Scientist: The target is the leucine rich repeat variant from Serratia, and the starting binder is a nanobody.

Target sequence: MINSAKEFITLRESDNPDDYHRAIHEDIHADVWDDVIDNHPDMKVWIIANKNVPLRILKKLVNDQNKDVRFSIAMKRKLDFDLFDKLASDEDYSVRLCIARNKKVPTEILKKLSNDHEETIREVANQKLGN

Starting nanobody: QVKLEESGGGLVQAGGSLRLSCAASERDLFRGSTAWFRQAPGAEREFVAVISWILGITYYADSVKGRFTISRDNAKVTVYLQMNNLKREDTAVYFCAVHNNDDLEPREEDVAYWGQGTQVTVSS

The predicted pose of the binder on its target:
Amino acid sequence: MINSAKEFITLRESDNPDDYHRAIHEDIHADVWDDVIDNHPDMKVWIIANKNVPLRILKKLVNDQNKDVRFSIAMKRKLDFDLFDKLASDEDYSVRLCIARNKKVPTEILKKLSNDHEETIREVANQKLGN
Amino acid sequence: QVKLEESGGGLVQAGGSLRLSCAASERDLFRGSTAWFRQAPGAEREFVAVISWILGITYYADSVKGRFTISRDNAKVTVYLQMNNLKREDTAVYFCAVHNNDDLEPREEDVAYWGQGTQVTVSS
Repeated sequence: MINSAKEFITLRESDNPDDYHRAIHEDIHADVWDDVIDNHPDMKVWIIANKNVPLRILKKLVNDQNKDVRFSIAMKRKLDFDLFDKLASDEDYSVRLCIARNKKVPTEILKKLSNDHEETIREVANQKLGN
Repeated sequence: QVKLEESGGGLVQAGGSLRLSCAASERDLFRGSTAWFRQAPGAEREFVAVISWILGITYYADSVKGRFTISRDNAKVTVYLQMNNLKREDTAVYFCAVHNNDDLEPREEDVAYWGQGTQVTVSS
């Protein structure tokens, strides 16, 4: 278990692949999620990459000004419908495309994306819908 | 149409080098992670290497560490696999794969798009 923001950051900044594996797969103490988000904004994408990231943390970050943070959320398979819907309306092209390609995207969200103003997003959505 | 196209395969002597290329039809296709897999004759397809754009890291299968380098050219929408000190055991069809996640060891069932594959043959 990762018990501090310092421990998490040290694992991420290591040159050792085993430390990256720990940062991605180990459980993180409940207080550490919020500490990283509040005090280490450059580490938001790394904390989202952890397989145990709570849905509440994804919801706290879904309106983040950094499109890379929002894109990292769009890659997660544990999104609920509200997160899918929010990110499918994201201003950033790459975030919306990521939702269209997400393995767990609901059919209703694909139908919305089939009417997206960007041709590539419409194509991906229609292919997955079988159109 | 979203497409991945591999190139750069061929016949090479043991100890030699090749560089594989994976070109995408769309720039943001590589925004998540991009991986190389390979399938030797009669074998299961296996992970080779991955590059994560968001995390800025690379990760390699143990069998290729120190010999292979995965890299990316943002301007050309291309991911490369530089393969050095090639061995007969590296003979396989090599596939480019786009994942919609940041797994360090991506599973083939999680691949969003596969390329067609490019043959690499290493002779003695």

Everything said here about structure and binding is inferred from computed models, and nothing has been measured.

Scientist: Counting residues straight along each chain, the first mutant is L55F + N101G, with position 55 in CDR2 and 101 in CDR3. If it were adopted, would it be worth keeping for binding purposes?

Colleague: No, predicted binding declines sharply, so the parent stays as it is. In the parent, the binder's Leu55 lies against Val45, Trp46 and Ala49 of the target, and its backbone hydrogen-bonds to Arg12. Asn101 only grazes Met75 and Arg77. With both replacements the model finds no placement it trusts, so there are no new contacts to read. Phe is bulkier than Leu and may not suit that greasy site, but the pair can't be separated.

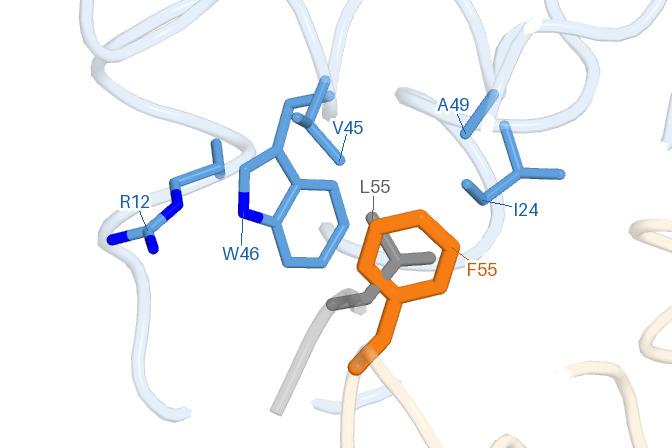
Close-up of L55F, with the old side chain gray, the new one orange and the target's Arg12, Ile24, Val45, Trp46 and Ala49 blue. The close-ups each come from a single predicted structure, whose polar contacts are dashed; the text goes by what most predictions agree on, which may be fewer bonds.

Scientist: Next is D28Y + L55V, one replacement in CDR1 and one in CDR2. What is the predicted binding consequence for the target?

Colleague: Strongly reduced binding, by prediction, and the parent is kept. Asp28 of the binder rests on the target's Tyr93 and Ser94, while Leu55 fills the same greasy site as before. Again the mutant has no trustworthy pose. Val is smaller than Leu, so it may fill the site less well, though swapping acidic Asp28 for a large aromatic could be just as much to blame.

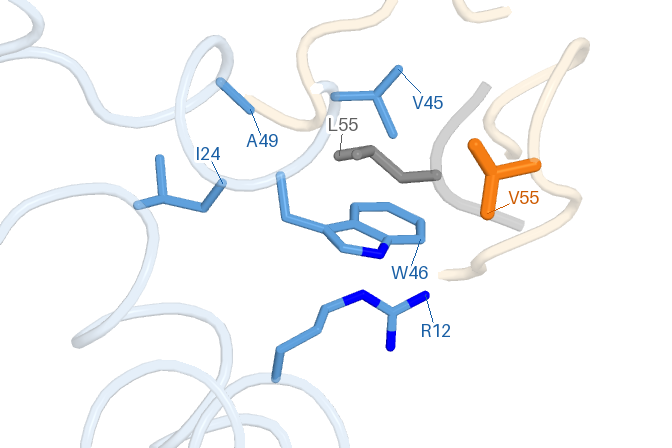
Close-up of L55V, laid onto the earlier design's pose, with the target's Arg12, Ile24, Val45, Trp46 and Ala49.

Scientist: Now a single replacement in CDR2, I57T. What consequence does it have for the modelled binding?

Colleague: Binding is predicted to become much weaker, and the parent is unchanged. Ile57 sits against the target's Tyr20. The mutant gives no reliable pose, so what Thr57 would touch is unknown. Thr is smaller and more polar than Ile, so a fair inference is that this particular parent misses the oily surface.

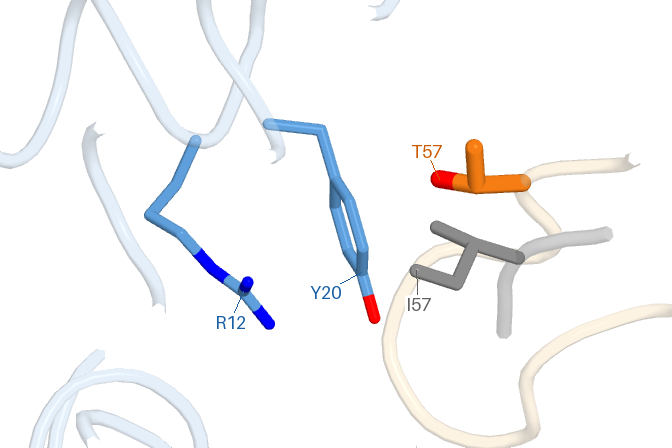
Close-up of I57T, with the target's Arg12 and Tyr20.

Scientist: N100W + E109D changes two CDR3 positions. What is its impact on predicted binding strength?

Colleague: Predicted binding strength increases, and both replacements are carried into the new parent. The side chain of Asn100 had hydrogen-bonded to the backbone of the target's Cys98 and touched Arg101. Trp100 gives up that hydrogen bond but covers Phe71, Leu97, Cys98 and Arg101. Position 109 keeps its acid, and its backbone still hydrogen-bonds to Lys103. Elsewhere, the binder's Asp102 gains a salt bridge with Lys51, while Asp28 loses Tyr93. The broad aromatic surface of Trp100 is a plausible source of the gain, though the pair was changed together.

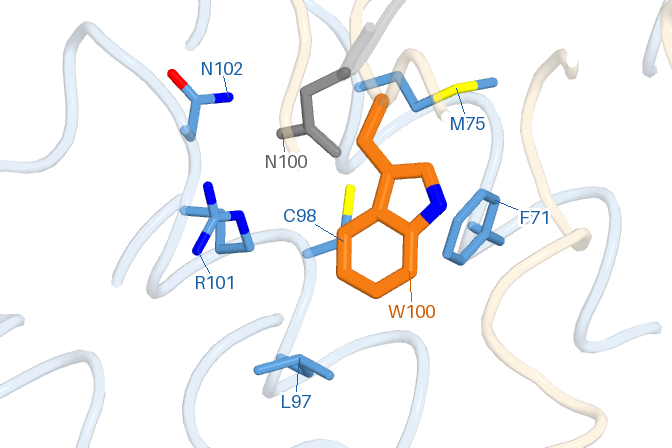
Close-up of N100W, with the target's Phe71, Met75, Leu97, Cys98, Arg101 and Asn102.

Scientist: Against that parent, consider D102N + L104F, also in CDR3. Which is predicted to bind the target more strongly?

Colleague: Neither; they look about equivalent in the predictions, so the parent is retained. Asp102 had salt bridges with the target's Lys51 and Lys76; Asn102, having no charge, rests on Ala49 and Met75 instead. Leu104 touched Ile24, and the larger Phe104 reaches Tyr20 and His21 as well. Perhaps the added aromatic contact offsets the lost charge pairing, but the two effects aren't isolated.

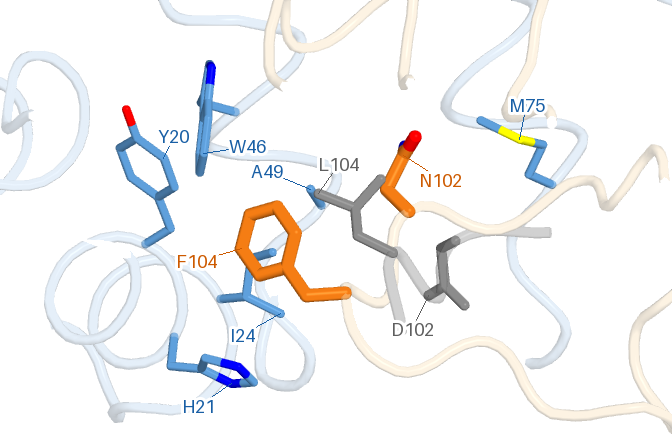
Close-up of D102N and L104F, with the old binder laid onto the new pose and the target's Tyr20, His21, Ile24, Trp46, Ala49 and Met75.

Scientist: I57T returns, this time as I57T + H99P, joining CDR2 and CDR3 replacements. Is a gain, a loss or no change predicted?

Colleague: A gain, and both replacements are carried forward. Thr57 keeps Tyr20 but gives up the contact Ile57 had with Trp46. His99 had no steady partner, and Pro99 merely brushes Arg101. In CDR1, Glu26 gains a hydrogen bond to Thr120, and Arg27 gains contact with Tyr93 and a salt bridge with Glu118. Against that, Trp100 loses Phe71, Leu97 and Cys98. The contacts don't settle why this is better. Since I57T alone did badly in the starting design, its effect seems to depend on the company it keeps, either Pro99 or the earlier replacements.

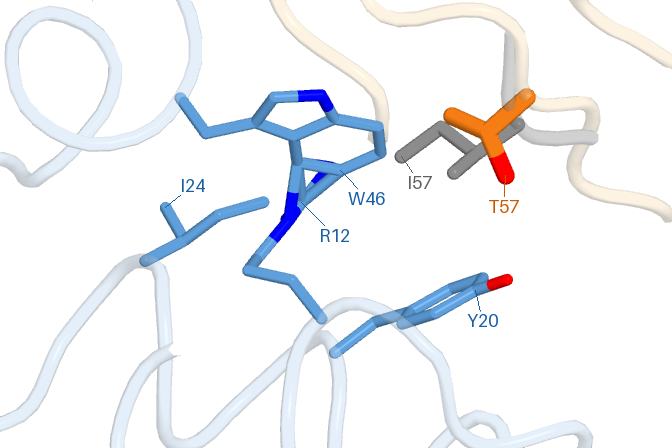
Close-up of I57T, with the target's Arg12, Tyr20, Ile24 and Trp46.

Scientist: A112D is a lone replacement late in CDR3. If adopted, would it be worth keeping on predicted binding?

Colleague: Yes, predicted binding improves, and Asp112 joins the parent. Ala112 had no lasting contact with the target, whereas Asp112 forms a salt bridge with Arg101. Opposite charges meeting there are the likely reason. The backbones of Leu55 and Pro99 also gain hydrogen bonds, to Trp46 and Arg101 respectively, and Tyr59 now rests on Pro17. Arg31 loses its hydrogen bond to the backbone of Lys67.

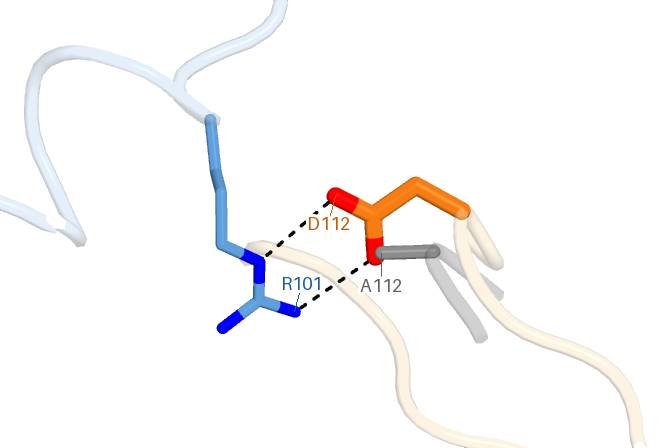
Close-up of A112D, with the target's Arg101.

Scientist: P99I + D112H alters two of the CDR3 residues near Arg101. What is the predicted binding consequence?

Colleague: Much reduced binding, by prediction, so the parent keeps Pro99 and Asp112. Ile99 loses the backbone hydrogen bond to Arg101, and His112 touches that arginine without the salt bridge. The whole pose shifts: Glu26 lets go of Tyr93, although Trp100 regains Phe71 and Cys98. Losing a firm negative charge opposite Arg101 probably hurts, but Ile99 may share the blame.

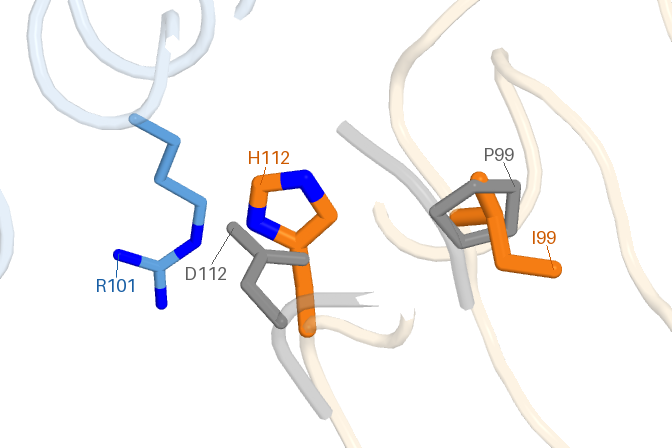
Close-up of D112H and P99I, with the target's Arg101.

Scientist: D103L + L104N puts an oily residue where there was an acid, and a polar one where there was an oily one. What does that do to modelled binding?

Colleague: It is predicted to become far weaker, and the parent stands. Asp103 holds the target's Lys51 in a salt bridge, which Leu103 can't replace; it only skims that lysine. Leu104 sits on Ile24, while Asn104 hydrogen-bonds to His25 instead. Trp100 also loses Arg101. The simplest inference is a polarity mismatch at both places, with no way to weigh one against the other.

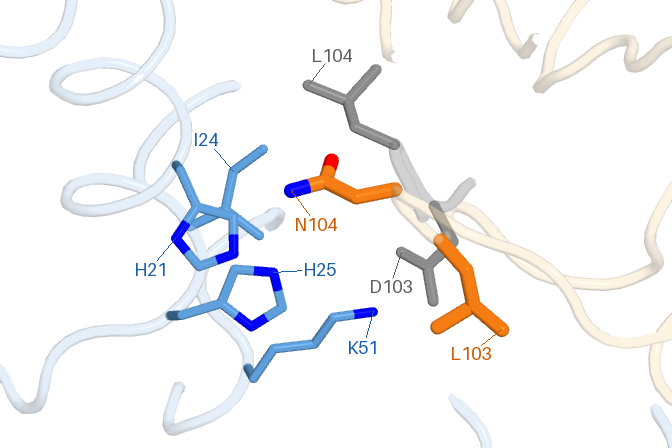
Close-up of L104N and D103L, with the target's His21, Ile24, His25 and Lys51.

Scientist: What is the impact of Y59V + D112K, in CDR2 and CDR3, on predicted binding strength?

Colleague: Predicted binding strength drops steeply, and neither replacement is kept. In the parent, Tyr59 lies on the target's Pro17 and Asp112 pairs with Arg101. The model offers no dependable pose for the mutant. Lys112 would bring a positive charge towards a positive arginine, so repulsion is a reasonable suspicion, but losing the ring of Tyr59 could matter too.

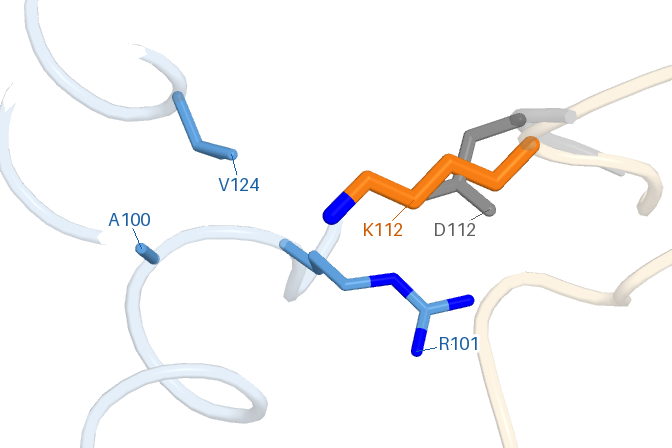
Close-up of D112K, laid onto the earlier design's pose, with the target's Ala100, Arg101 and Val124.

Scientist: Rank G32A + D110G, in CDR1 and CDR3, against the parent: which is predicted to bind more strongly?

Colleague: The parent, by a wide margin in the predictions, so it remains. Ala32 does add contact with the target's Phe71 and Met75, which Gly32 hardly met. But Asp110 had salt bridges with Arg77 and Lys103, and Gly110 has no side chain to make them. Asp112 picks up Lys103, yet Trp100 loses Arg101 and Asn102. The lost charge pairing is the likelier cause, though Ala32 isn't cleared.

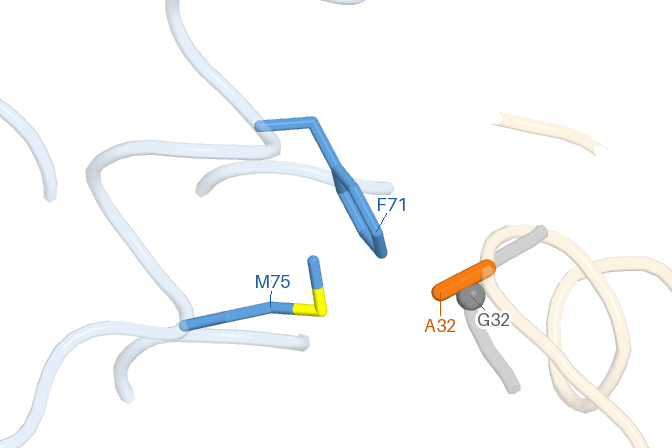
Close-up of G32A, with the target's Phe71 and Met75.

Scientist: W100M tests the CDR3 tryptophan on its own. Gain, loss or no change in predicted binding?

Colleague: A loss, and Trp100 stays. In the parent it spreads over the target's Met75, Lys76, Arg77, Arg101, Asn102 and Lys103. Met100 reaches only Met75, Cys98 and Arg101. Asp110 also loses its salt bridge with Lys103, and Glu105 its hydrogen bonds to His21 and His25. Met is oily but lacks the broad aromatic face, which probably explains the smaller footprint.

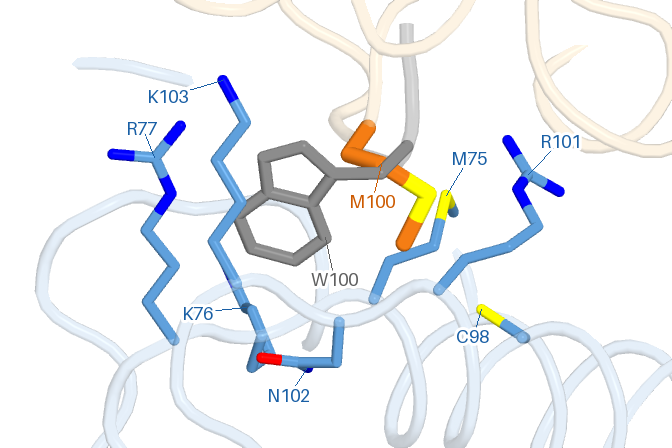
Close-up of W100M, with the target's Met75, Lys76, Arg77, Cys98, Arg101, Asn102 and Lys103.

Scientist: And N101S, right beside it? Would it be worth keeping for predicted binding?

Colleague: No, predicted binding declines, and Asn101 is retained. The direct contacts hardly explain it: Asn101 lightly meets the target's Met75 and Arg77, and Ser101 lightly meets Met75 alone. Nearby, Trp100 loses Lys76 and Glu105 loses His21, even as Asp102 gains salt bridges with Lys51 and Lys76. Perhaps the smaller side chain unsettles its neighbours, but that is tentative.

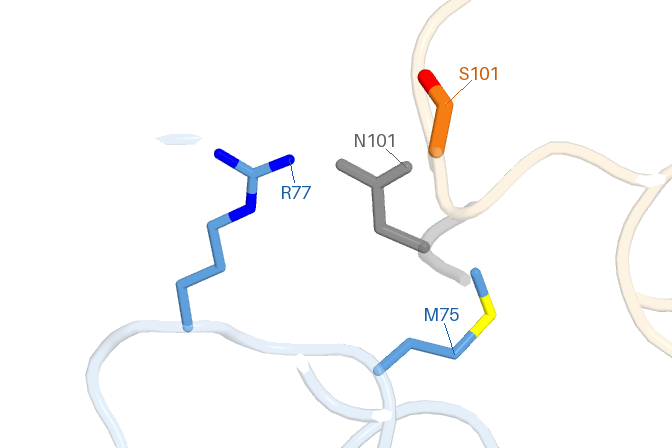
Close-up of N101S, with the target's Met75 and Arg77.

Scientist: Y59W + P99I enlarges the CDR2 aromatic and changes position 99 again. What is the predicted consequence?

Colleague: Strongly reduced binding, by prediction, and the parent is untouched. Trp59 gains contact, meeting the target's Asp18 and His21 as well as Pro17. Ile99 loses the backbone hydrogen bond to Arg101 and just grazes Arg77. Glu26 swaps its contacts with Tyr93 for a salt bridge with Arg101. Bulk at 59 may disturb the fit despite the added contact, but Ile99 is an equally good suspect.

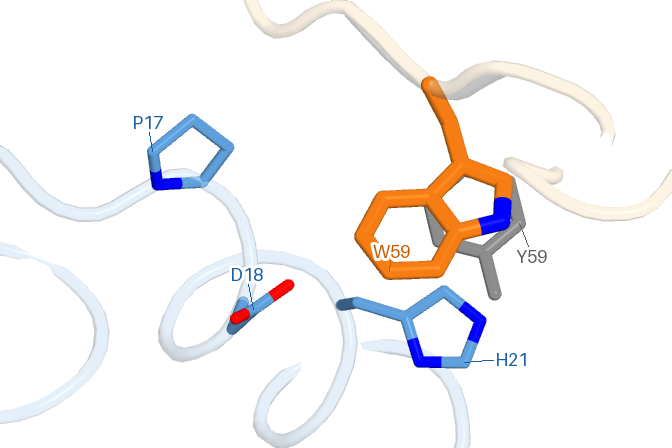
Close-up of Y59W, with the old binder laid onto the new pose and the target's Pro17, Asp18 and His21.

Scientist: V98D + Y113W places new side chains at both ends of CDR3. What consequence is predicted for binding?

Colleague: Binding is predicted to become weaker, so the parent holds. Locally it looks attractive: Asp98 gains a salt bridge and a backbone hydrogen bond with the target's Arg101, and Trp113 adds Val124 to Tyr113's contact with Arg101. Elsewhere, Glu26 loses contact with Tyr93, Asp28 with Ser94 and Leu55 with Ala49. Arg101 already has Asp112 as a partner, so a second acid may add little.

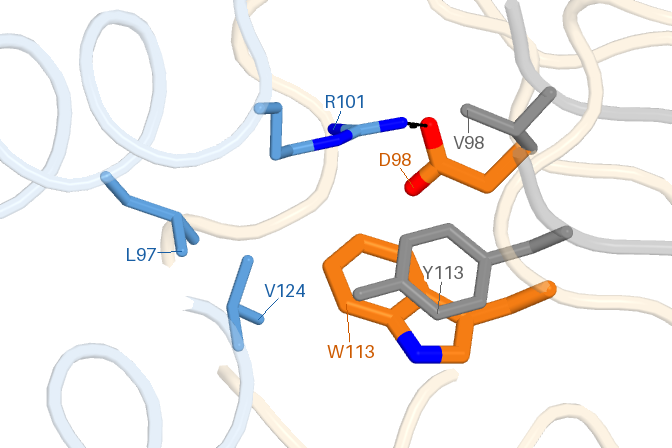
Close-up of Y113W and V98D, with the target's Leu97, Arg101 and Val124.

Scientist: What about L29V + D109T, in CDR1 and CDR3? What is the impact on predicted binding strength?

Colleague: Predicted binding strength falls heavily, and the parent is kept. Val29 loses the faint touch Leu29 had on the target's Arg101. The backbone of Thr109 still hydrogen-bonds to Lys103, so that contact can't explain the drop. What has gone is the negative charge near a lysine, a possible cause, alongside the loss of Glu26's contact with Tyr93 and Asp28's with Ser94.

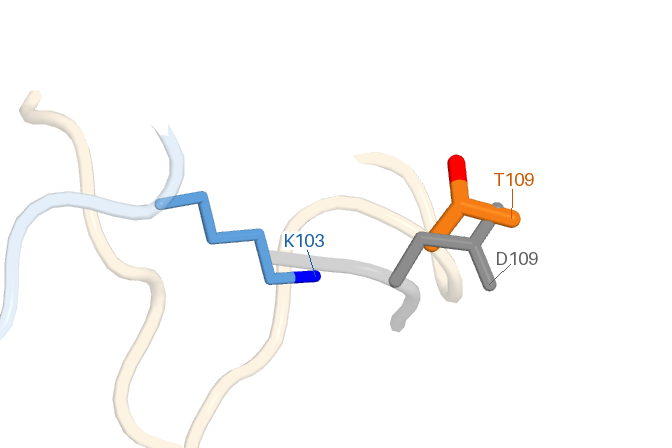
Close-up of D109T, with the target's Lys103.

Scientist: Which design comes out best overall, then?

Colleague: The parent that took up A112D. It differs from the start by I57T + H99P + N100W + E109D + A112D, and is predicted to bind far better than the start, with a confidently modelled interface.

Final nanobody: QVKLEESGGGLVQAGGSLRLSCAASERDLFRGSTAWFRQAPGAEREFVAVISWILGTTYYADSVKGRFTISRDNAKVTVYLQMNNLKREDTAVYFCAVPWNDDLEPREDDVDYWGQGTQVTVSS

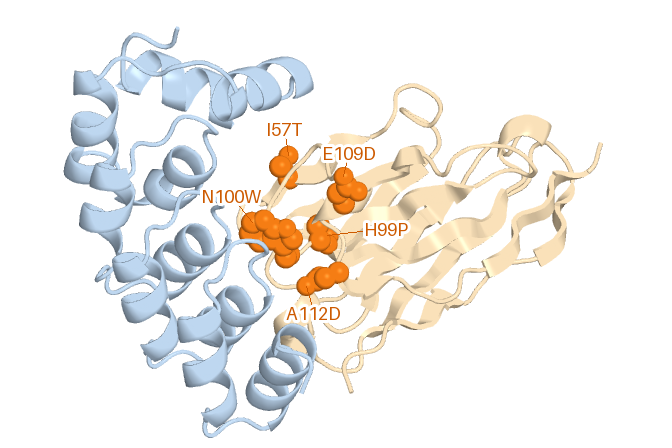
The whole final complex, with the target pale blue, the binder pale orange and the side chains that differ from the start shown as orange spheres.

Scientist: What does this target want from a binder?

Colleague: The predictions favor acids in CDR3 facing the target's basic patch. Asp112 opposite Arg101 has the clearest support, since it helped alone; His and Lys there fared badly, though each came with another replacement. Asp103 facing Lys51, and Asp110 facing Arg77 and Lys103, look worth keeping, as does an acid at 109, but those losses all came in pairs. Asp102 seems more negotiable, since Asn there, alongside Phe104, roughly broke even.

Position 100 wants a broad aromatic: Trp arrived in a winning pair, and Met alone was worse. Asn101 is also best left alone, for reasons the contacts don't show.

Among the oily contacts, Leu55 suits the site formed by Val45, Trp46 and Ala49, with both larger Phe and smaller Val in failing pairs. Position 104 favors an oily side chain near Ile24; Leu and Phe look acceptable, Asn doubtful. Tyr59 on Pro17 is the safe choice, as Val and Trp both sat in losing pairs.

Thr57 and Pro99 belong to the best design, but Thr57 failed in the original background, and Ile99 appeared in two losing pairs. So avoid positive charge facing Arg101, avoid stripping acids from CDR3, and don't trust an added contact by itself: several mutants gained one and were still predicted to bind worse.